Q: The target is a DUF721 domain-containing protein: MKRIKDILNSVIEDIGIKKRVEVAEFVNFAQDFFFRNFGEEITHLFVKKKVLFVGVKSPALRTELQMKKLYLINKVNQEFGKEVIEDIRFIRGK

The starting antibody Fv, numbered sequentially along each chain (H: heavy, L: light, target unprefixed), is: VH: QVQLQQPGAELVKPGASVKLSCKASGYTDNLESMNWVKQRPGQGLEWIGNVLPGFTLKNYNEKFKNKATLTVDTSSSTAYMQLSSLTSDDSAFYYCVRRGKQGLQYWGQGTLVTVSA VL: EIVMTQAAPSVPVTPGESVSISCRSSKSLVGINGYNSLNWFLQRPGQSPQLLIYRASSRASGVPDRFSGSGSETAFTLRTSRVEAEDVGVYYCMQSVQTPYTFGSGTKLELK

The predicted pose of the binder on its target:
């Protein structure tokens, strides 16, 4: 019979694994979302501590995307179906 | 479900300008671009450019950069393409095409522009 | 600009035959999203083009399952397994990996 401590540790580990899988799935989704809407302007994406970073070539587009950040966060989360990220930062493209 | 309404035909004189309209009905998303495609009768397809309705992002095919001007009125769900300095080479069908999740998915019926003296 | 080449301008066909149409691009069509941004359209006489295939191999909504797409990077094929009368028209490939989007010159499918 497992001790309560051992059951809790197993649950915590399982939650951590599910979270990492979810973030990976979200990154794949986000790459598709941004590329299909903005094309070649989008150079790279990654997630760090619940923040999605998006590389954008044009400074003008980067500024416009930043101004519309709340709309984009809501749209990305709605289409993915879960709230994985809390924020998006638009950074210099390659 | 997205339907695009274009006028059937426009008859215009050389040197004039024409403004073609494309009214969207049904659900539309301000992120999904409105594209314009030219087809001369019996010929192939040429992409002119696109605009994202909720953004200032516009992309033009270099061949049409000095010919076409793309705009969107989001309050009326209507996209416009103005063609300037018309010549007989501009006589063609012009399609508006709304991008969906599957790509260039929703096509209007096209407007036949005839440039005639 | 990416050049799209459809080598066959027309293909005569008998109803019930299987047919393949080829398309080549001058550059890889793989985007940062990992998909081949290659699209196939059918334009029936007197009609607007209809999207058949997107992402090289995904069938668009309402398109019969006799249509399939294959290929990757620079070489692509559209197949239809049993040609019906409604399949007559001009087939265009188009790349959407970068602007300007560019079409092939078309391949006309004609009844014998």
């Amino acid at each position: 019979m497992k001790r309560i401590k051992d059951i809790l540790n197993s649950v915590i580990e399982d939650i951590g694994i599910k979270k990492r899988v979810e973030v990976a799935e979200f990154v794949n989704f986000a790459q598709d979302f941004f590329f299909r809407n903005f094309g070649e302007e989008i150079t790279h994406l990654f997630v760090k501590k619940k923040v999605l970073f998006v590389g954008v070539k044009s400074p003008a587009l980067r500024t416009e995307l930043q101004m519309k950040k709340l709309y984009l966060i809501n749209k990305v989360n709605q289409e993915f179906g879960k709230e994985v990220i809390e924020d998006i930062r638009f950074i210099r493209g390659k | 479900q997205v339907q695009l309404q274009q006028p059937g035909a426009e008859l215009v004189k050389p040197g004039a300008s024409v403004k073609l309209s494309c009214k969207a009905s049904g659900y539309t998303d301000n992120l999904e671009s409105m594209n314009w495609v030219k087809q001369r009768p019996g010929q192939g397809l040429e992409w002119i450019g696109n605009v994202l309705p909720g953004f200032t992002l516009k992309n033009y095919n270099e061949k049409f950069k000095n010919k076409a001007t793309l705009t969107v009125d989001t309050s009326s769900s209507t996209a416009y393409m103005q063609l300037s300095s018309l010549t007989s080479d501009d006589s063609a069908f012009y399609y508006c095409v709304r991008r969906g999740k599957q790509g260039l998915q929703y096509w209007g019926q096209g407007t036949l522009v005839t440039v005639s003296a | 600009e990416i050049v799209m080449t459809q080598a066959a301008p027309s293909v005569p066909v008998t109803p019930g035959e299987s047919v393949s149409i080829s398309c080549r691009s001058s550059k890889s069509l793989v985007g940062i999203n990992g998909y081949n941004s290659l699209n196939w359209f059918l334009q029936r006489p007197g009609q607007s083009p209809q999207l058949l295939i997107y992402r090289a191999s995904s069938r668009a909504s309402g398109v019969p399952d006799r249509f399939s797409g294959s290929g990757s990077e620079t070489a692509f094929t559209l197949r239809t397994s049993r040609v019906e009368a409604e399949d007559v028209g001009v087939y265009y490939c188009m790349q959407s990996v970068q602007t300007p989007y560019t079409f092939g010159s078309g391949t006309k499918l004609e009844l014998k």

A: Every structure and outcome here is predicted by computation, and none has been tested experimentally.

Q: Does tyrosine in place of H:Leu57 leave predicted affinity intact?

A: Predicted affinity actually increases. In CDR-H2, leucine only grazes Phe38 and Glu64. Tyrosine rests against Phe38, Glu41 and Leu61 and makes a backbone hydrogen bond with Glu64, so its larger ring probably covers unused surface. This becomes the best design so far.

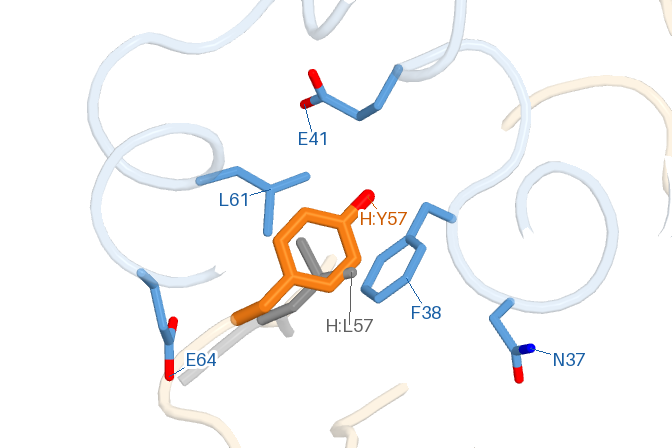
Tyrosine in place of H:Leu57 near Phe38, Glu41, Leu61 and Glu64, with the old side chain gray, the new orange and target residues blue. These views use one predicted model apiece and draw its polar contacts as dashes; the text follows the consensus of the predictions, so the two can differ.

Q: Is binding impaired by phenylalanine in place of H:Gly54?

A: No, it's predicted to be preserved. This CDR-H2 position keeps its backbone hydrogen bond to Lys68, and the ring adds contact with Lys68 and Tyr71. That brings no clear gain, so glycine stays.

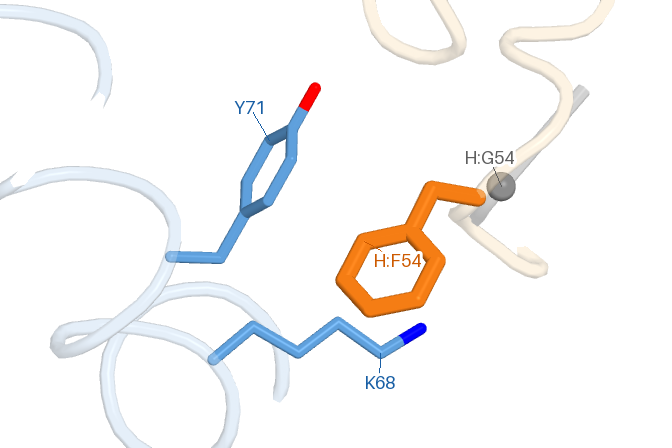
Phenylalanine in place of H:Gly54, beside Lys68 and Tyr71.

Q: What is the expected outcome of serine in place of L:Asn33?

A: Binding is likely impaired relative to the best design so far. The CDR-L1 asparagine hydrogen-bonds to Asp32 and lies against Phe35. Serine, apparently too short for either job, only brushes Gln31 and Asp32.

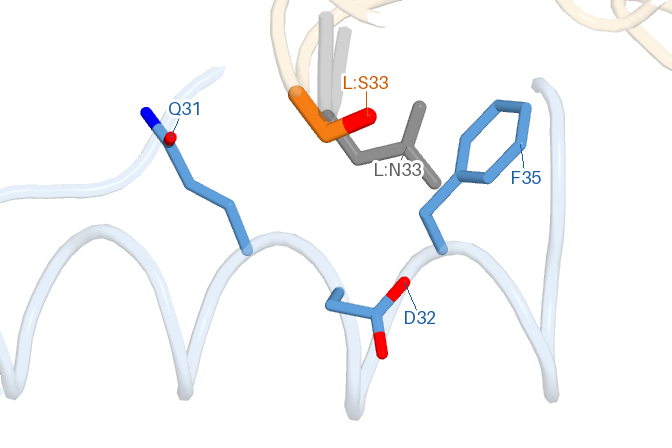
Serine in place of L:Asn33, with Gln31, Asp32 and Phe35.

Q: Does isoleucine in place of H:Leu31 leave binding intact?

A: Yes, essentially untouched in the prediction. This CDR-H1 residue still meets Phe33, Asn37, Phe38 and Tyr71, losing Leu72 but gaining a backbone hydrogen bond with Tyr71. Either hydrophobic shape seems to suit this aromatic patch, and leucine stays.

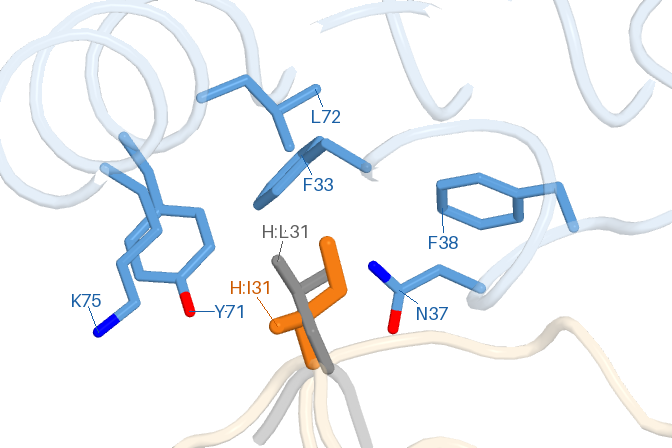
Isoleucine in place of H:Leu31, among Phe33, Phe38, Tyr71 and Leu72.

Q: Take arginine in place of H:Asn30, phenylalanine in place of H:Gly54, lysine in place of H:Arg99 and alanine in place of L:Gly31. Would you expect them together to loosen the hold?

A: No, they are predicted to tighten it. H:Arg30 and L:Ala31 turn glancing contacts into packing against Tyr71 and Phe35 respectively, while H:Phe54 covers Lys68 and Tyr71. In CDR-H3, H:Lys99 keeps the hydrogen bond to Arg36's backbone but loses Asn37. The added packing may help, though no single change can be credited. All four carry forward.

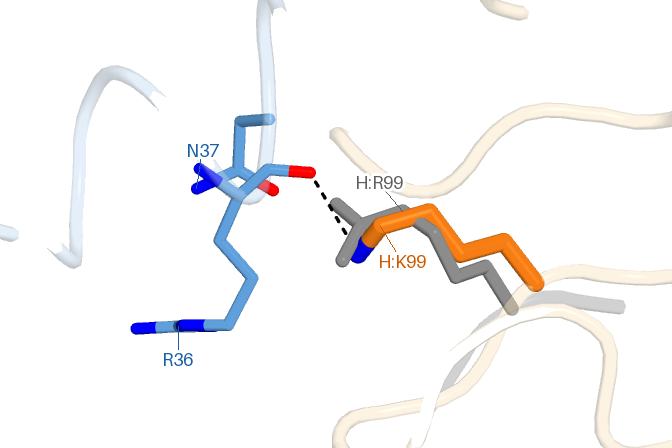
Lysine in place of H:Arg99, beside Arg36 and Asn37.

Q: Does alanine in place of H:Phe55 leave affinity intact?

A: Yes, predicted affinity is intact. The CDR-H2 ring touches Phe38, Glu64, Leu65 and Lys68, whereas alanine reaches only Glu64. Neighboring H:Phe54 picks up Leu65 and Leu72, which may compensate. The change is not kept.

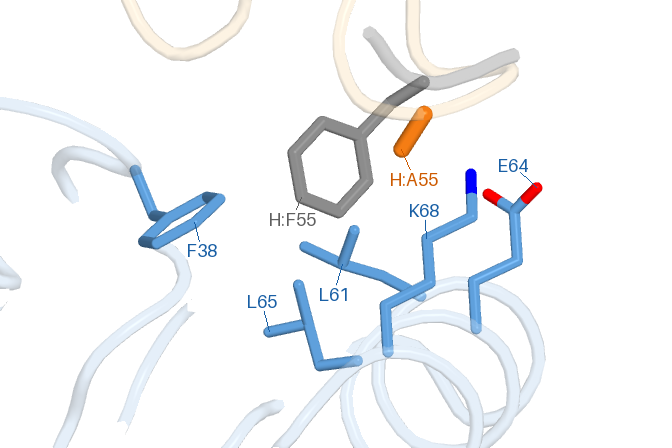
Alanine in place of H:Phe55, with Phe38, Glu64, Leu65 and Lys68.

Q: Is binding impaired by tryptophan in place of H:Phe54?

A: No, modelled binding holds steady. The bigger ring also lies against Lys68 and Tyr71, and the backbone hydrogen bond to Lys68 disappears without evident cost. Phenylalanine remains.

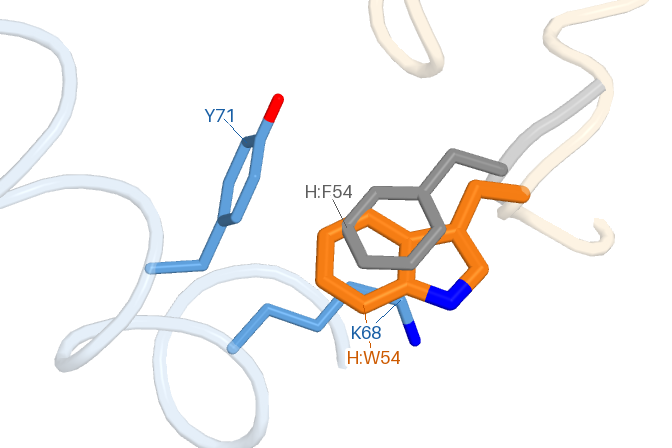
Tryptophan in place of H:Phe54, beside Lys68 and Tyr71.

Q: What outcome is expected from lysine in place of H:Leu31?

A: Likely weaker binding than the best design so far. Lysine keeps Phe33, Asn37 and Tyr71 and forms a salt bridge with Glu79, but loses Leu72 and brings positive charge near Arg36 and Lys75. Since isoleucine tolerates losing Leu72, charge in this largely hydrophobic patch is the likelier problem.

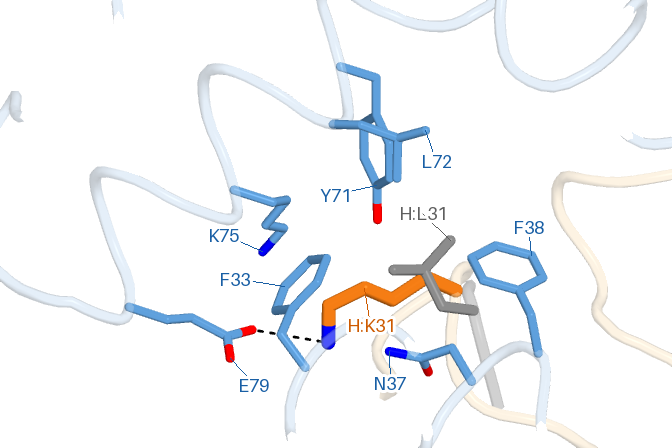
Lysine in place of H:Leu31, with Phe33, Tyr71, Leu72, Lys75 and Glu79.

Q: Does proline in place of H:Phe55 leave binding intact?

A: No, it impairs predicted binding. Proline retains Glu64, Leu65 and Lys68 and loses Phe38, while H:Phe54 and H:Thr56 lose their hydrogen bonds to Lys68 and Glu64. Alanine is tolerated with less contact, so proline's constrained backbone probably disturbs the loop.

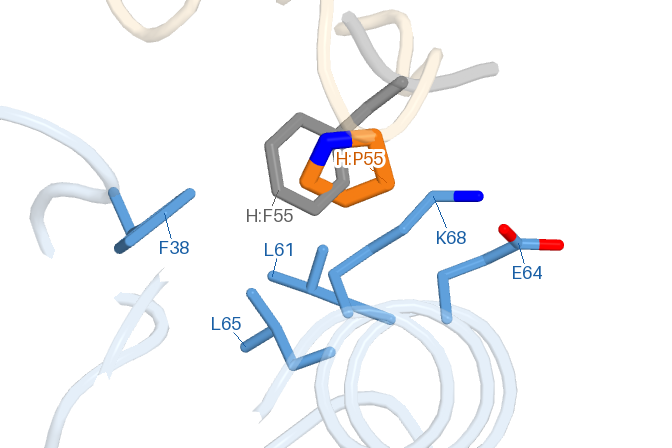
Proline in place of H:Phe55, with Phe38, Glu64, Leu65 and Lys68.

Q: Would you expect arginine in place of H:Lys99 to loosen the hold?

A: No, the predicted hold is unchanged. Restoring arginine recovers packing and a hydrogen bond with Asn37. Both residues bond to Arg36's backbone despite sitting near its positive charge, and they appear interchangeable. Lysine stays.

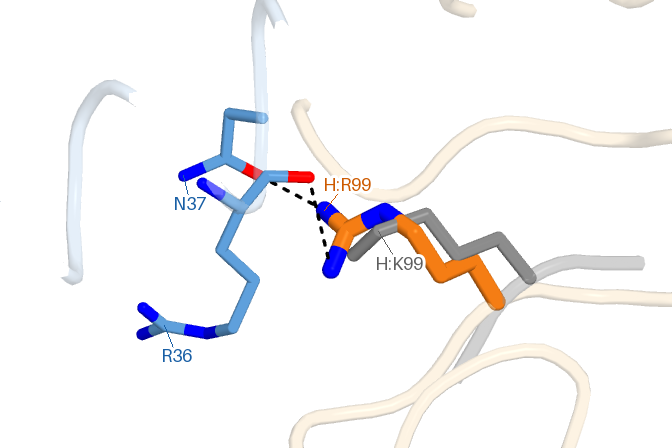
Arginine in place of H:Lys99, beside Arg36 and Asn37.

Q: Consider lysine in place of H:Thr56, tyrosine in place of H:Lys101, leucine in place of L:Asn33 and tyrosine in place of L:Gln98. Do they leave affinity intact?

A: No, predicted affinity drops. H:Lys56 touches Glu64 without threonine's hydrogen bonds, H:Tyr101 makes fuller contact with Arg36, and L:Tyr98 meets Glu40 as glutamine does. L:Leu33 trades the Asp32 hydrogen bond for contact with Gln31, Phe35, Ile42 and Leu45. That lost bond echoes the serine variant, but the cause is not isolated.

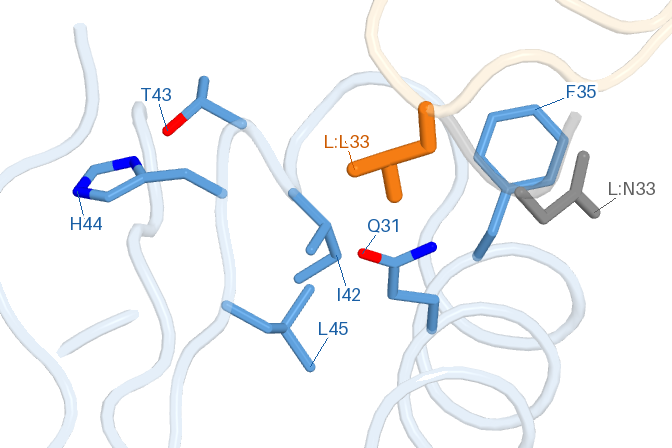
Leucine in place of L:Asn33 near Gln31, Phe35, Ile42 and Leu45, with the old binder overlaid on the new pose.

Q: Is binding impaired by serine in place of H:Thr56?

A: Not at all; it's predicted to be enhanced. Threonine's hydrogen bonds to Glu64 vanish and serine scarcely reaches it, so the local contacts don't explain the gain. Elsewhere, H:Leu31 gains Lys75, H:Phe55 gains Leu72 and H:Tyr57 gains Ser58, perhaps because the smaller residue lets the loops settle. This is now the best design so far.

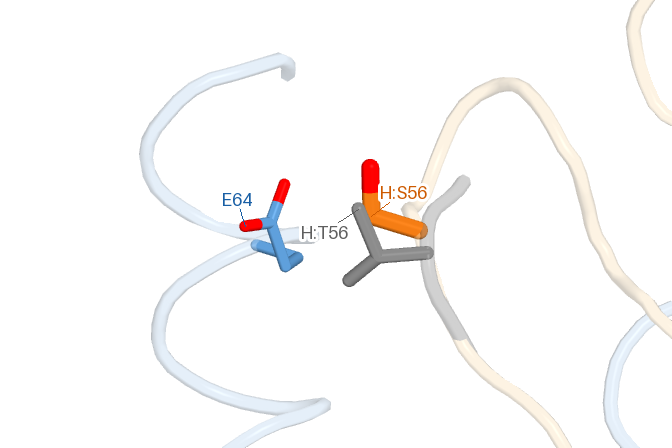
Serine in place of H:Thr56, beside Glu64.

Q: What is the expected outcome of arginine in place of H:Phe54?

A: Binding is likely far weaker than for the best design so far. Arginine keeps Tyr71 and the backbone bond to Lys68 but stops packing against that lysine, and H:Arg30, H:Leu31 and H:Tyr57 each lose contact. Glycine manages without a ring here, so positive charge near Lys68 is a more plausible cause than lost packing.

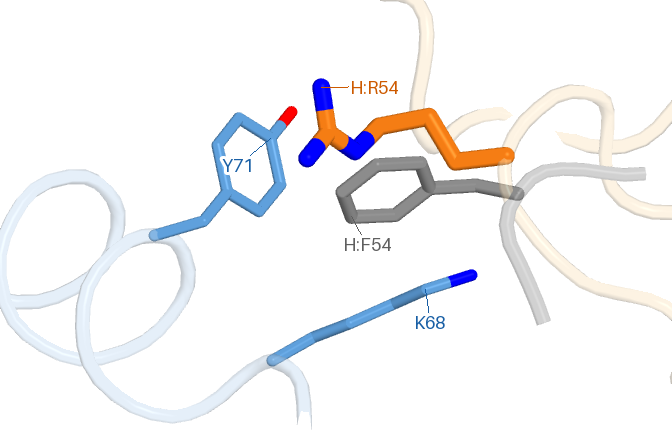
Arginine in place of H:Phe54, beside Lys68 and Tyr71.

Q: Is binding left intact by tyrosine in place of each of H:Asp29, H:Phe54 and H:Phe55, plus aspartate in place of L:Thr99?

A: No, predicted binding is severely impaired, and the complex cannot be placed reliably, so the new contacts are unknown. The changes remove H:Asp29's salt bridge with Lys75, add hydroxyls to two packed rings, and put an acid where L:Thr99 hydrogen-bonds to acidic Glu40. Any of these might contribute.

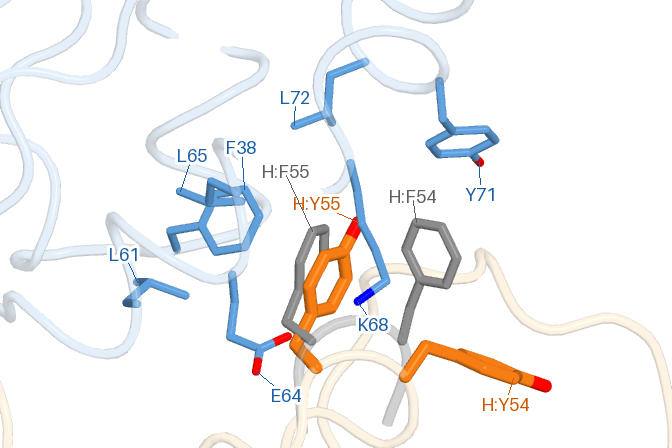
Tyrosine in place of H:Phe54 and H:Phe55, with Phe38, Leu65, Lys68, Tyr71 and Leu72.

Q: Would you expect arginine in place of L:Asn33 to loosen the hold?

A: Yes, the predicted hold loosens greatly. Arginine touches Asp32 but forms no salt bridge, reaching past to Gln31 and the backbone of Asn28. The Asp32 hydrogen bond and Phe35 contact are lost, and H:Tyr57 leaves Glu41 and Ser58. Fit seems to matter more here than opposite charge.

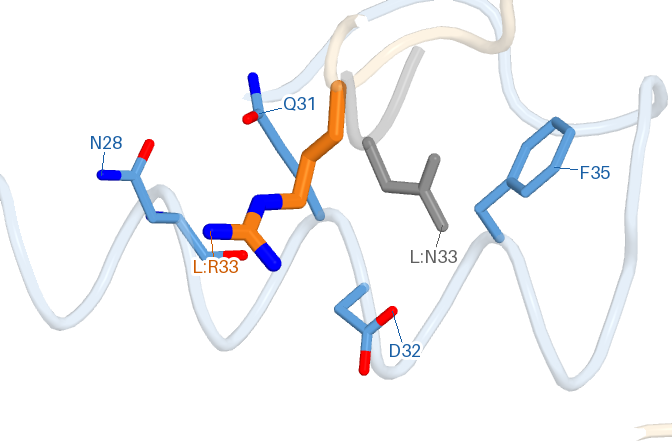
Arginine in place of L:Asn33, with Asn28, Gln31, Asp32 and Phe35.

Q: Which design is best overall?

A: The variant that introduces H:Ser56, which also carries H:Arg30, H:Phe54, H:Tyr57, H:Lys99 and L:Ala31. It is predicted to bind far better than the starting design, with a confidently modelled interface.

Its sequence is: VH: QVQLQQPGAELVKPGASVKLSCKASGYTDRLESMNWVKQRPGQGLEWIGNVLPFFSYKNYNEKFKNKATLTVDTSSSTAYMQLSSLTSDDSAFYYCVRKGKQGLQYWGQGTLVTVSA VL: EIVMTQAAPSVPVTPGESVSISCRSSKSLVAINGYNSLNWFLQRPGQSPQLLIYRASSRASGVPDRFSGSGSETAFTLRTSRVEAEDVGVYYCMQSVQTPYTFGSGTKLELK

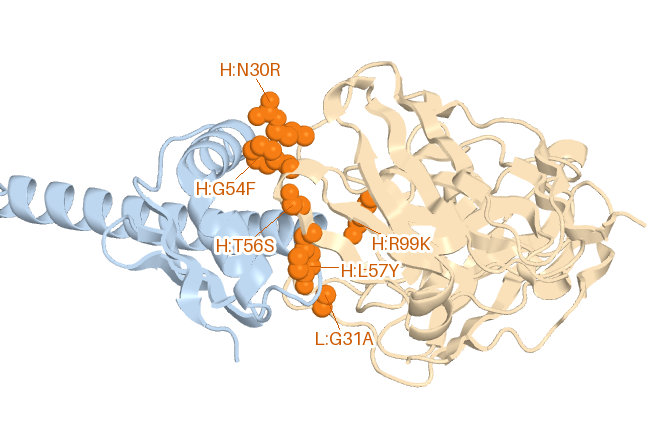
The whole final complex, with the target pale blue, the binder pale orange and side chains that differ from the start as orange spheres.

Q: What does this target want from a binder?

A: The predictions favor hydrophobic packing on its helices, surrounded by well-placed polar contacts. That means leucine or isoleucine at H:31 against Phe33 and Tyr71, tyrosine at H:57 across Glu41, Ser58 and Leu61, and asparagine at L:33 bonding to Asp32. Serine is preferred to threonine at H:56.

H:54 accepts glycine, phenylalanine or tryptophan, H:55 phenylalanine or alanine, and H:99 lysine or arginine. The best design also pairs H:Asp29 with Lys75, L:Arg55 with Asp32 and L:Thr99 with Glu40, though none is tested alone.

The predictions argue against lysine at H:31, arginine at H:54, proline at H:55, and serine or arginine at L:33.